Client: The target is a 3-keto-disaccharide hydrolase domain-containing protein from Bacteroidota: MNKLILSVSLLLLAAGVQGQTRDNELTTQEQADGWQLLFNGKDLTGWKTTRGISPNEDWQIADGVLSVRPETKGHRDIISDEQYSDFDLRIDFKITKGANSGIKYFFTNYEEGGWLGPEYQIIDNQNHPDAKLGLHGNRQLSTLYDLLPVTNKVAIKVGEWNQARIVAHGSKVTHYVNGQEVLTYDRKSPEFEQARELSKFKEVKPSFGSINKGHILLQDHGDVVFFKNIKIKSL

The starting nanobody is: EVQLVESGGGLVQPGRSLTLSCAASGFTISNKDLGWYRQAPGKQRELVAAIANVYTYYADSVKGRFTISRDNAKNSIYLQMNSLRPEDTALYYCAADLELGRFDYWGQGTQVTVSS

Predicted complex (target, then binder):
Amino acid sequence: MNKLILSVSLLLLAAGVQGQTRDNELTTQEQADGWQLLFNGKDLTGWKTTRGISPNEDWQIADGVLSVRPETKGHRDIISDEQYSDFDLRIDFKITKGANSGIKYFFTNYEEGGWLGPEYQIIDNQNHPDAKLGLHGNRQLSTLYDLLPVTNKVAIKVGEWNQARIVAHGSKVTHYVNGQEVLTYDRKSPEFEQARELSKFKEVKPSFGSINKGHILLQDHGDVVFFKNIKIKSL
Amino acid sequence: EVQLVESGGGLVQPGRSLTLSCAASGFTISNKDLGWYRQAPGKQRELVAAIANVYTYYADSVKGRFTISRDNAKNSIYLQMNSLRPEDTALYYCAADLELGRFDYWGQGTQVTVSS
């Protein structure tokens, strides 16, 4: 048994464990395991807008928390400078009442359809009207937006922090809420193709979801949503 | 240039019918999400009806009375409003989801007033 493991365990047990893990920081183990921060807690280094305008009108950073400002019109989504293919992505988020946002991945320019990517939906299921649209609830929290509903529904509370996680490896992608798997899909499966044919992405070329590399996007719908602890590991 | 232009509003008596139209230009409406919202004085804007590729949606307050439809040849959507009630009085907006994930485009609205 390693003395280092015992020392770390003793510290976690003896002190307020959460006070030893700081927001927007990687532990030594996470760094060794290949994790990278996408948000430094101070500014938007490593991020850009999708529209060539300053994000400062819609986005703010306070006390290590990235958020959409209240009472904005939206349309100033931010995307990572880097592109990713296979990855494990973890993002803490907190929504306000009736808020809509989302995390897009493989975000890229389609020849017919424009800039698009599969979306981990972030939405107040109870109070936002878009959560009532779609087929089989496929526009609700943590779904593959307008394609596939969750197979395991996990409720969240407005105003509380939650963790989104997206694991993409090969053709398979898994969505998690607070550590619980809610959806696994295969971008090459007949089930995915059928979902695409019934979705708003039907006419996209090349076929929506066929491109497995692109930016990470945080969506600005003009609703107040908070983000922190944004980290990614290439697989 | 994307535009949505509503028409067909007016003053009507309770129990009567009215058809709203929304003509779209600058994009093709087929396979797009489009909807009708309304905002009554002092109330929040609410989704009334929506039409997408393979489904329609209606708010509970209008289900069975209102019908949304799409005419791709005229690049337009419609809202048939039957059995109108005073609580249907509102400014009605047409909206479109053109960037595949948000209702970002809106018309200026057409007023519907239901009163005796």

Consultant: All structures and binding outcomes here are computer predictions, not measurements.

Client: Numbering each chain sequentially, what happens with glutamate in place of both binder Asp33 and Tyr55?

Consultant: Computed binding goes down. Asp33, in CDR1, forms salt bridges with target Arg139 and Lys200. Tyr55, in CDR2, lies against target Leu133, Gly134 and Leu135, hydrogen-bonding to Arg139 and the Gly134 backbone. The variant has no reliable placement, and neither change can be blamed alone.

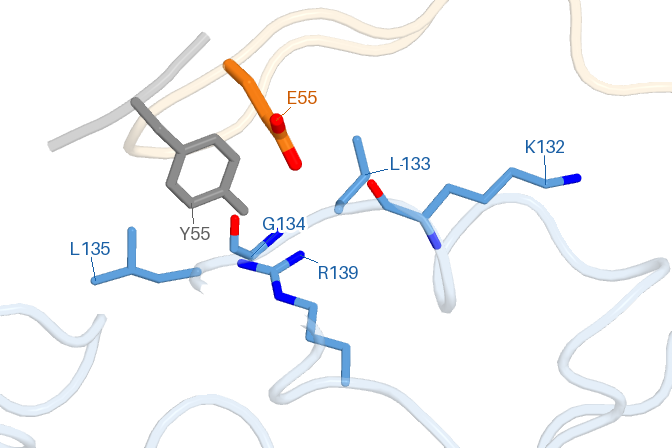
Glutamate (orange) in place of Tyr55 (gray), with target Leu133, Gly134, Leu135 and Arg139 (blue). The close-ups each come from a single predicted structure, whose polar contacts are dashed; the text goes by what most predictions agree on, which may be fewer bonds.

Client: What about phenylalanine in place of Asp33 and tryptophan in place of Arg102?

Consultant: This is a poorer predicted binder than the start. Phenylalanine cannot form Asp33's salt bridges, and tryptophan puts a bulky ring where Arg102, in CDR3, meets target His221. Either could matter, but how the variant sits is uncertain.

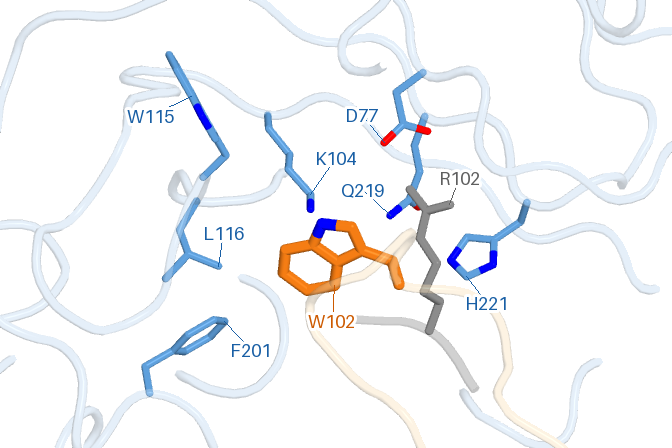
Tryptophan in place of Arg102, overlaid on the earlier pose near target Asp77, Gln219 and His221.

Client: And valine in place of Tyr55?

Consultant: It comes out far ahead in the prediction and becomes the incumbent. Valine keeps only the contact with target Leu133. Elsewhere, binder Ala52 meets Leu133 and binder Asn53 hydrogen-bonds to the target's Leu198 backbone, while binder Leu47 leaves Leu133 and Arg102 leaves target His221. Binder Asp33 also nears the like-charged target Asp130. CDR2 may settle better without the ring, though these mixed shifts hardly explain so large a gain.

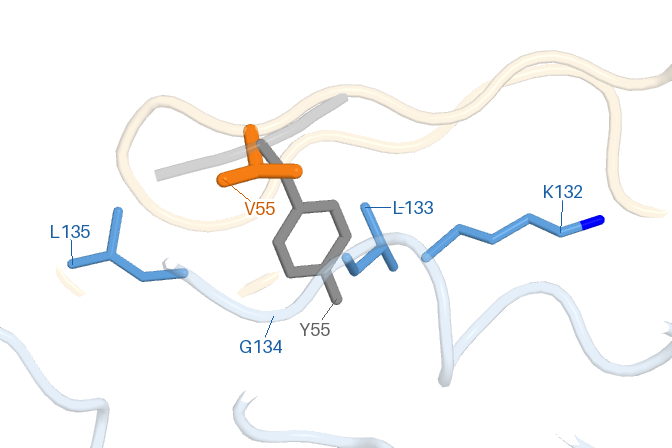
Valine in place of Tyr55 near target Leu133 and Gly134, with the old binder overlaid on the new pose.

Client: Keeping Val55, how does aspartate in place of Tyr57 fare?

Consultant: It is predicted to be deleterious. This CDR2 tyrosine covers Pro129, Lys132 and Leu133 on a target helix, whereas aspartate reaches only Lys132. Binder Leu100 also loses target Leu116 and Phe201. A short, charged side chain probably covers the helix's nonpolar surface poorly.

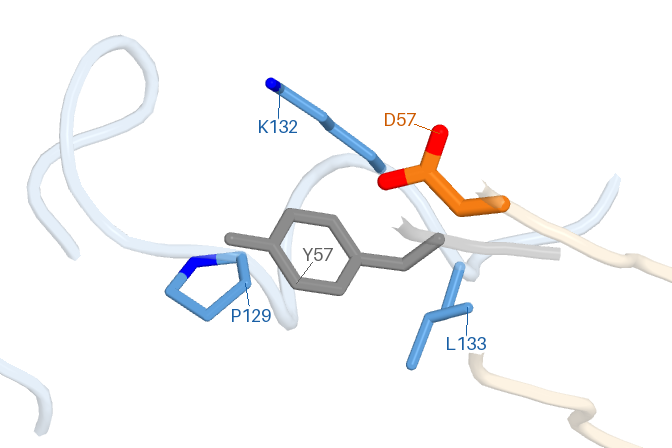
Aspartate in place of Tyr57, with target Pro129, Lys132 and Leu133.

Client: What does lysine in place of Asp104 do?

Consultant: Computed binding falls sharply. Asp104, in CDR3, only grazes target His75, and the variant cannot be placed with confidence, so contacts don't explain the drop. Reversing the charge might disturb the loop itself.

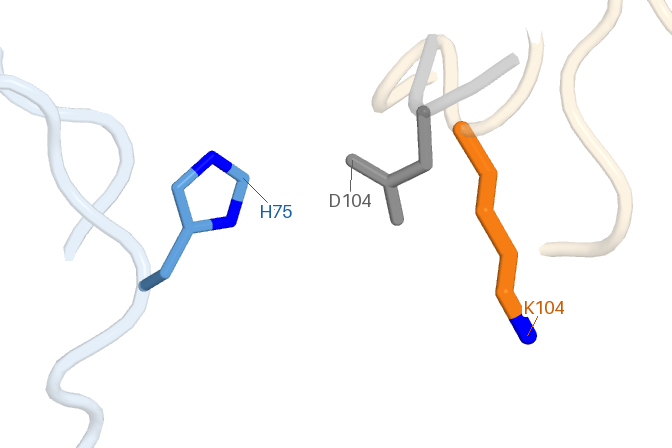
Lysine in place of Asp104, overlaid on the earlier pose beside target His75.

Client: How about arginine in place of Lys32 and serine in place of Leu100?

Consultant: The pair is inferior by the score. Neither residue at CDR1 position 32 holds a lasting target contact. In CDR3, Leu100 nestles against target Leu116, Lys200 and Phe201, while serine merely brushes target Lys104, Gln219 and His221. Lost hydrophobic contact is a plausible cause, but the changes aren't separated.

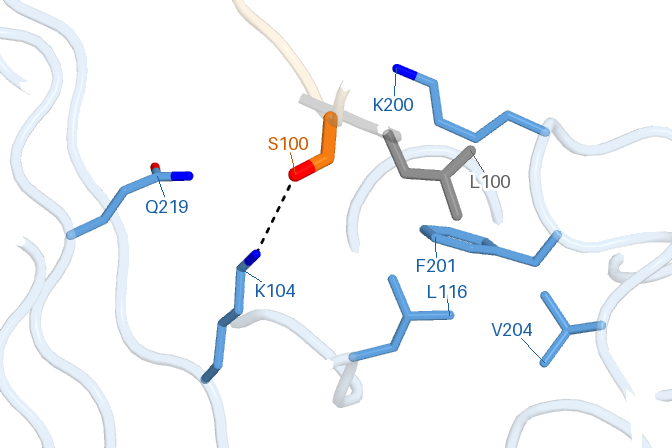
Serine in place of Leu100, with target Lys104, Leu116, Lys200 and Phe201.

Client: And tyrosine in place of Val55, with asparagine in place of Asp97?

Consultant: That comes out far behind in the prediction. Asp97, in CDR3, pairs with target Lys200, and neutral asparagine cannot make that salt bridge. The variant has no dependable pose, although it differs from the start only at position 97. That suggests the charge matters, on top of giving up valine's advantage.

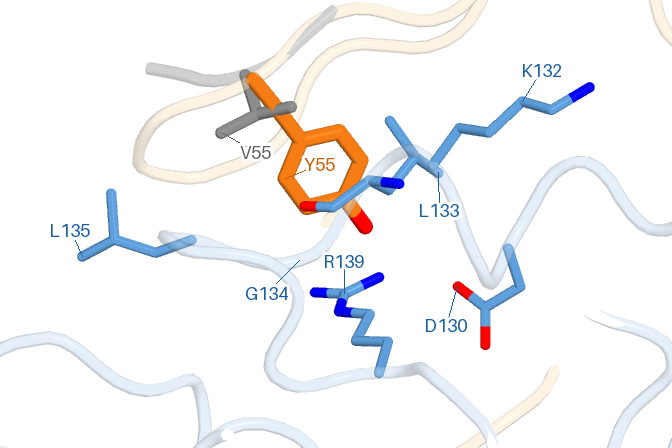
Tyrosine in place of Val55, overlaid on the earlier pose near target Leu133, Gly134, Leu135 and Arg139.

Client: What about arginine in place of Val55 and serine in place of Leu100?

Consultant: Computed binding goes up, and both changes enter the incumbent. Arg55 lies along target Leu133 and Gly134 and hydrogen-bonds to the backbone of Lys132 and Gly134, whose carbonyls suit arginine's donor groups. Ser100 trades leucine's packing for a backbone hydrogen bond to target Lys104. Binder Glu99 now meets target Leu116, and binder Asn31 and Lys32 bond to the target backbone at Glu197 and Lys200, respectively. Neither change can take the credit alone.

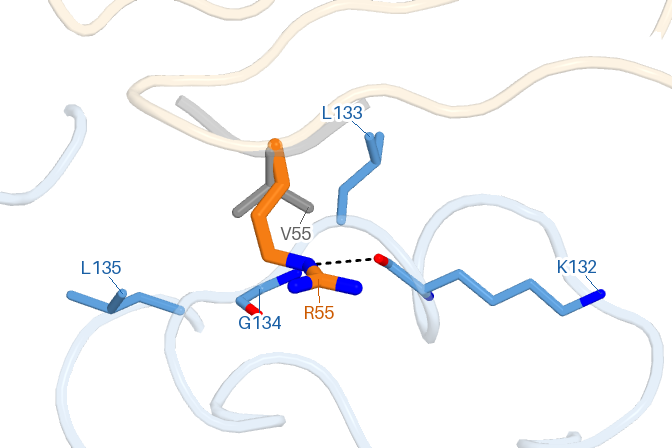
Arginine in place of Val55, with target Lys132, Leu133 and Gly134.

Client: From there, what of aspartate in place of Ser100 and glycine in place of Arg102?

Consultant: The variant is a much poorer predicted binder. In the incumbent, Arg102 rests against target His75 and His221 and forms a salt bridge with Asp77; glycine makes only glancing contacts. Asp100 gains target Tyr145, Phe201 and a salt bridge to Lys200, but the binder shifts, losing hydrogen bonds from Asn31, Lys32 and Arg55 and bringing its Asp97 near target Asp130. The new contacts apparently fail to repay those costs.

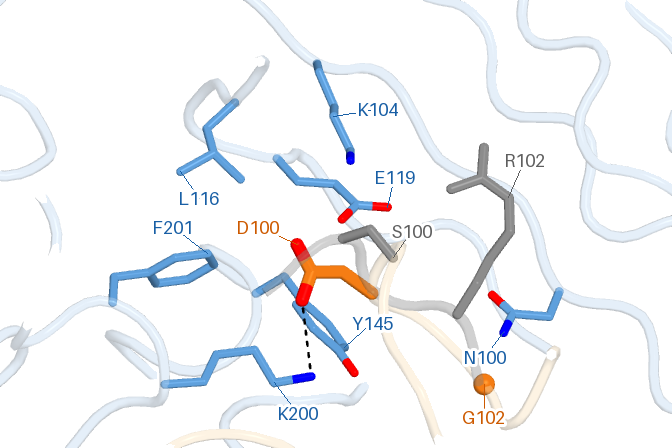
Aspartate in place of Ser100 and glycine in place of Arg102, with target Lys104, Tyr145, Lys200 and Phe201.

Client: And leucine in place of Glu99?

Consultant: It is far superior by the score and becomes the incumbent. In CDR3, glutamate lies against target Leu116 and Phe201, while leucine lies against Lys200 and Phe201. Binder Val54 also gains target Leu135, though the Asn31 and Lys32 hydrogen bonds disappear. An aromatic ring and lysine's hydrocarbon stem probably suit leucine better than a carboxylate, which is costly to remove from water.

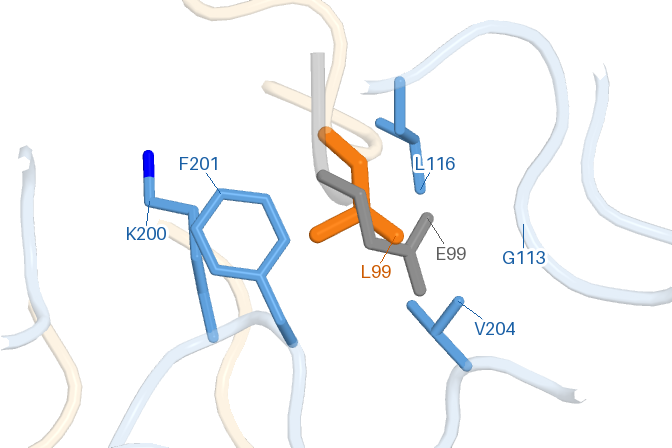
Leucine in place of Glu99, with target Leu116, Lys200 and Phe201.

Client: With Leu99 kept, what about threonine in place of Asn53 and glutamate in place of Thr56?

Consultant: Together they are predicted to be neutral, so the incumbent stays. Threonine loses Asn53's hydrogen bond to the target's Leu198 backbone, and position 56 skims target Leu133 either way. That CDR2 bond seems dispensable, unless the changes offset each other.

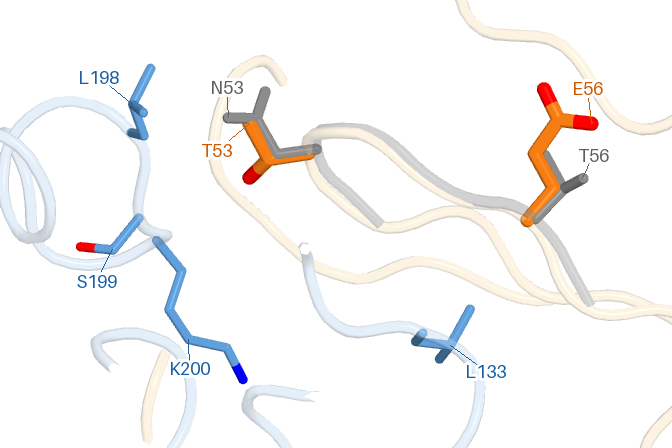
Threonine in place of Asn53 and glutamate in place of Thr56, with target Leu133, Leu198 and Lys200.

Client: How does aspartate in place of Tyr57 fare in this background?

Consultant: It comes out behind in the prediction again. The ring's close fit against target Pro129, Lys132 and Leu133 dwindles to light contact, supporting the idea that this helix favors a broad side chain.

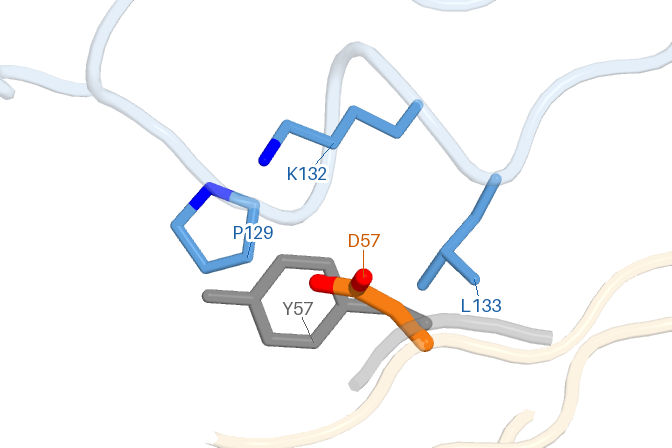
Aspartate in place of Tyr57, beside target Pro129, Lys132 and Leu133.

Client: What about aspartate in place of Asn31 and glycine in place of Asp33?

Consultant: Computed binding drops steeply. No trustworthy pose emerges, but glycine necessarily removes the salt bridges to target Arg139 and Lys200. Asn31 only lightly contacts the target loop around Lys202 and Glu203, so losing Asp33 is the likelier cause, though it isn't isolated.

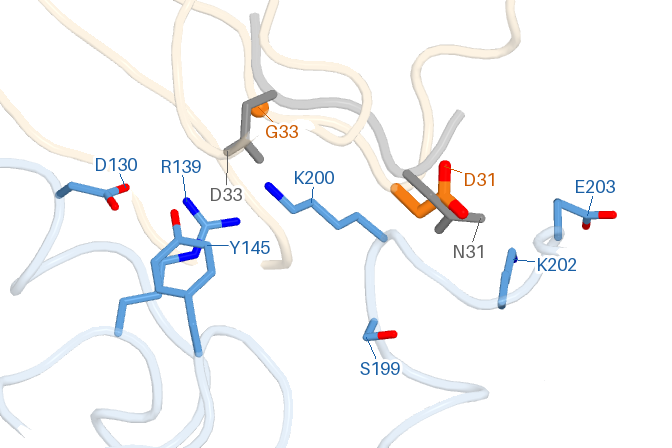
Aspartate in place of Asn31 and glycine in place of Asp33, with target Asp130, Arg139, Lys200 and Glu203.

Client: And asparagine in place of Tyr57, with threonine in place of Asp104?

Consultant: This is a poorer predicted binder. Asn57 keeps target Pro129 and Leu133 but loses Lys132, while binder Asn53 and Val54 lose their holds on target Leu198 and Leu135. Position 104 has no persistent contact before or after. A loosened CDR2 could explain the result, though an indirect effect of Thr104 is possible.

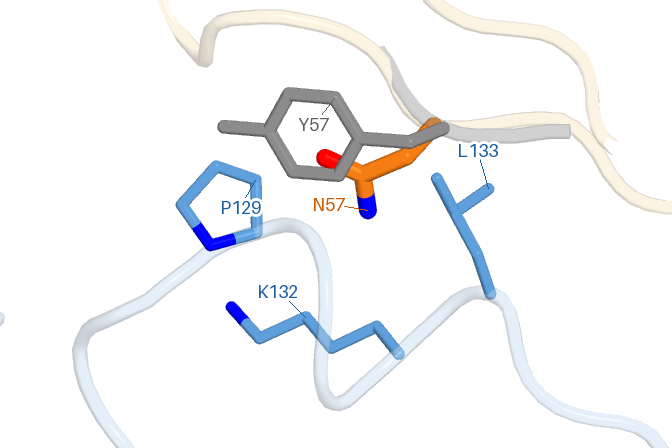
Asparagine in place of Tyr57, with target Pro129, Lys132 and Leu133.

Client: What does isoleucine in place of Ala52 do?

Consultant: It is predicted to be strongly deleterious. Both residues contact target Leu133 from CDR2, but with isoleucine, binder Arg55 loses Leu133 and binder Val54 loses target Leu135. The larger, branched side chain probably props its neighbors away from the surface.

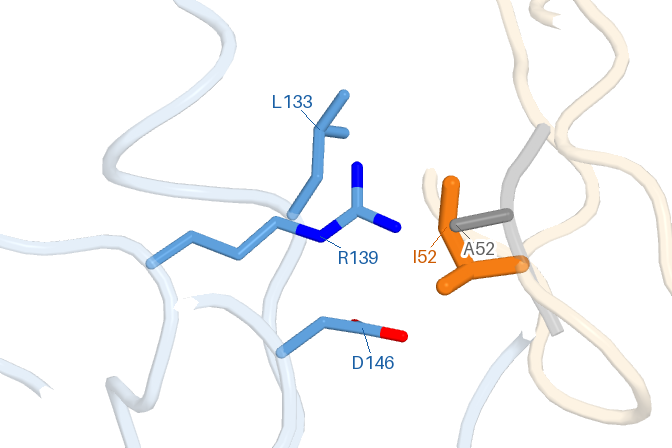
Isoleucine in place of Ala52, with target Leu133, Arg139 and Asp146.

Client: Which design is best overall?

Consultant: The one with arginine in place of Tyr55, leucine in place of Glu99 and serine in place of Leu100. Its computed binding is far above the start's, and its interface is confidently modelled: EVQLVESGGGLVQPGRSLTLSCAASGFTISNKDLGWYRQAPGKQRELVAAIANVRTYYADSVKGRFTISRDNAKNSIYLQMNSLRPEDTALYYCAADLLSGRFDYWGQGTQVTVSS

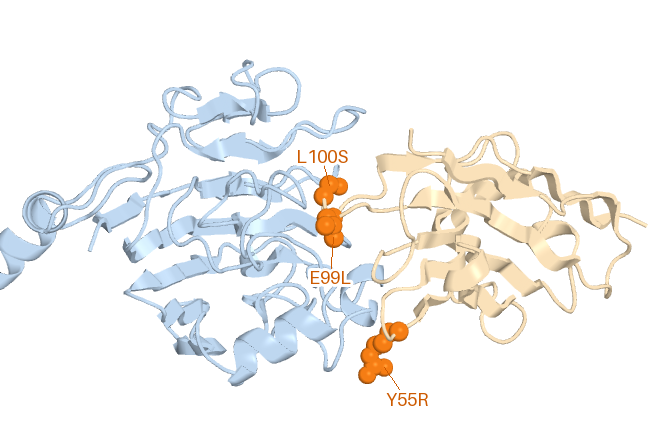
The whole final complex, with the target pale blue, the binder pale orange and side chains that differ from the start as orange spheres.

Client: So what does this target want from a binder?

Consultant: The predictions favor a CDR2 fitted closely around target Leu133: small alanine at 52, valine at 54 against target Leu135, and tyrosine at 57 across the helix. At 55, valine beats tyrosine, and arginine does better still when paired with Ser100.

They also favor binder Asp33 facing target Arg139 and Lys200, binder Asp97 sharing that lysine, and hydrophobic leucine at 99 against target Lys200 and Phe201. Binder Arg102 adds a positive charge opposite target Asp77, although the evidence for positions 33 and 102 comes only from paired changes.

They argue against bulk at 52, short polar residues at 57, removing the charges at 33, 97 or 102, and lysine at 104, even though that position hardly contacts the target.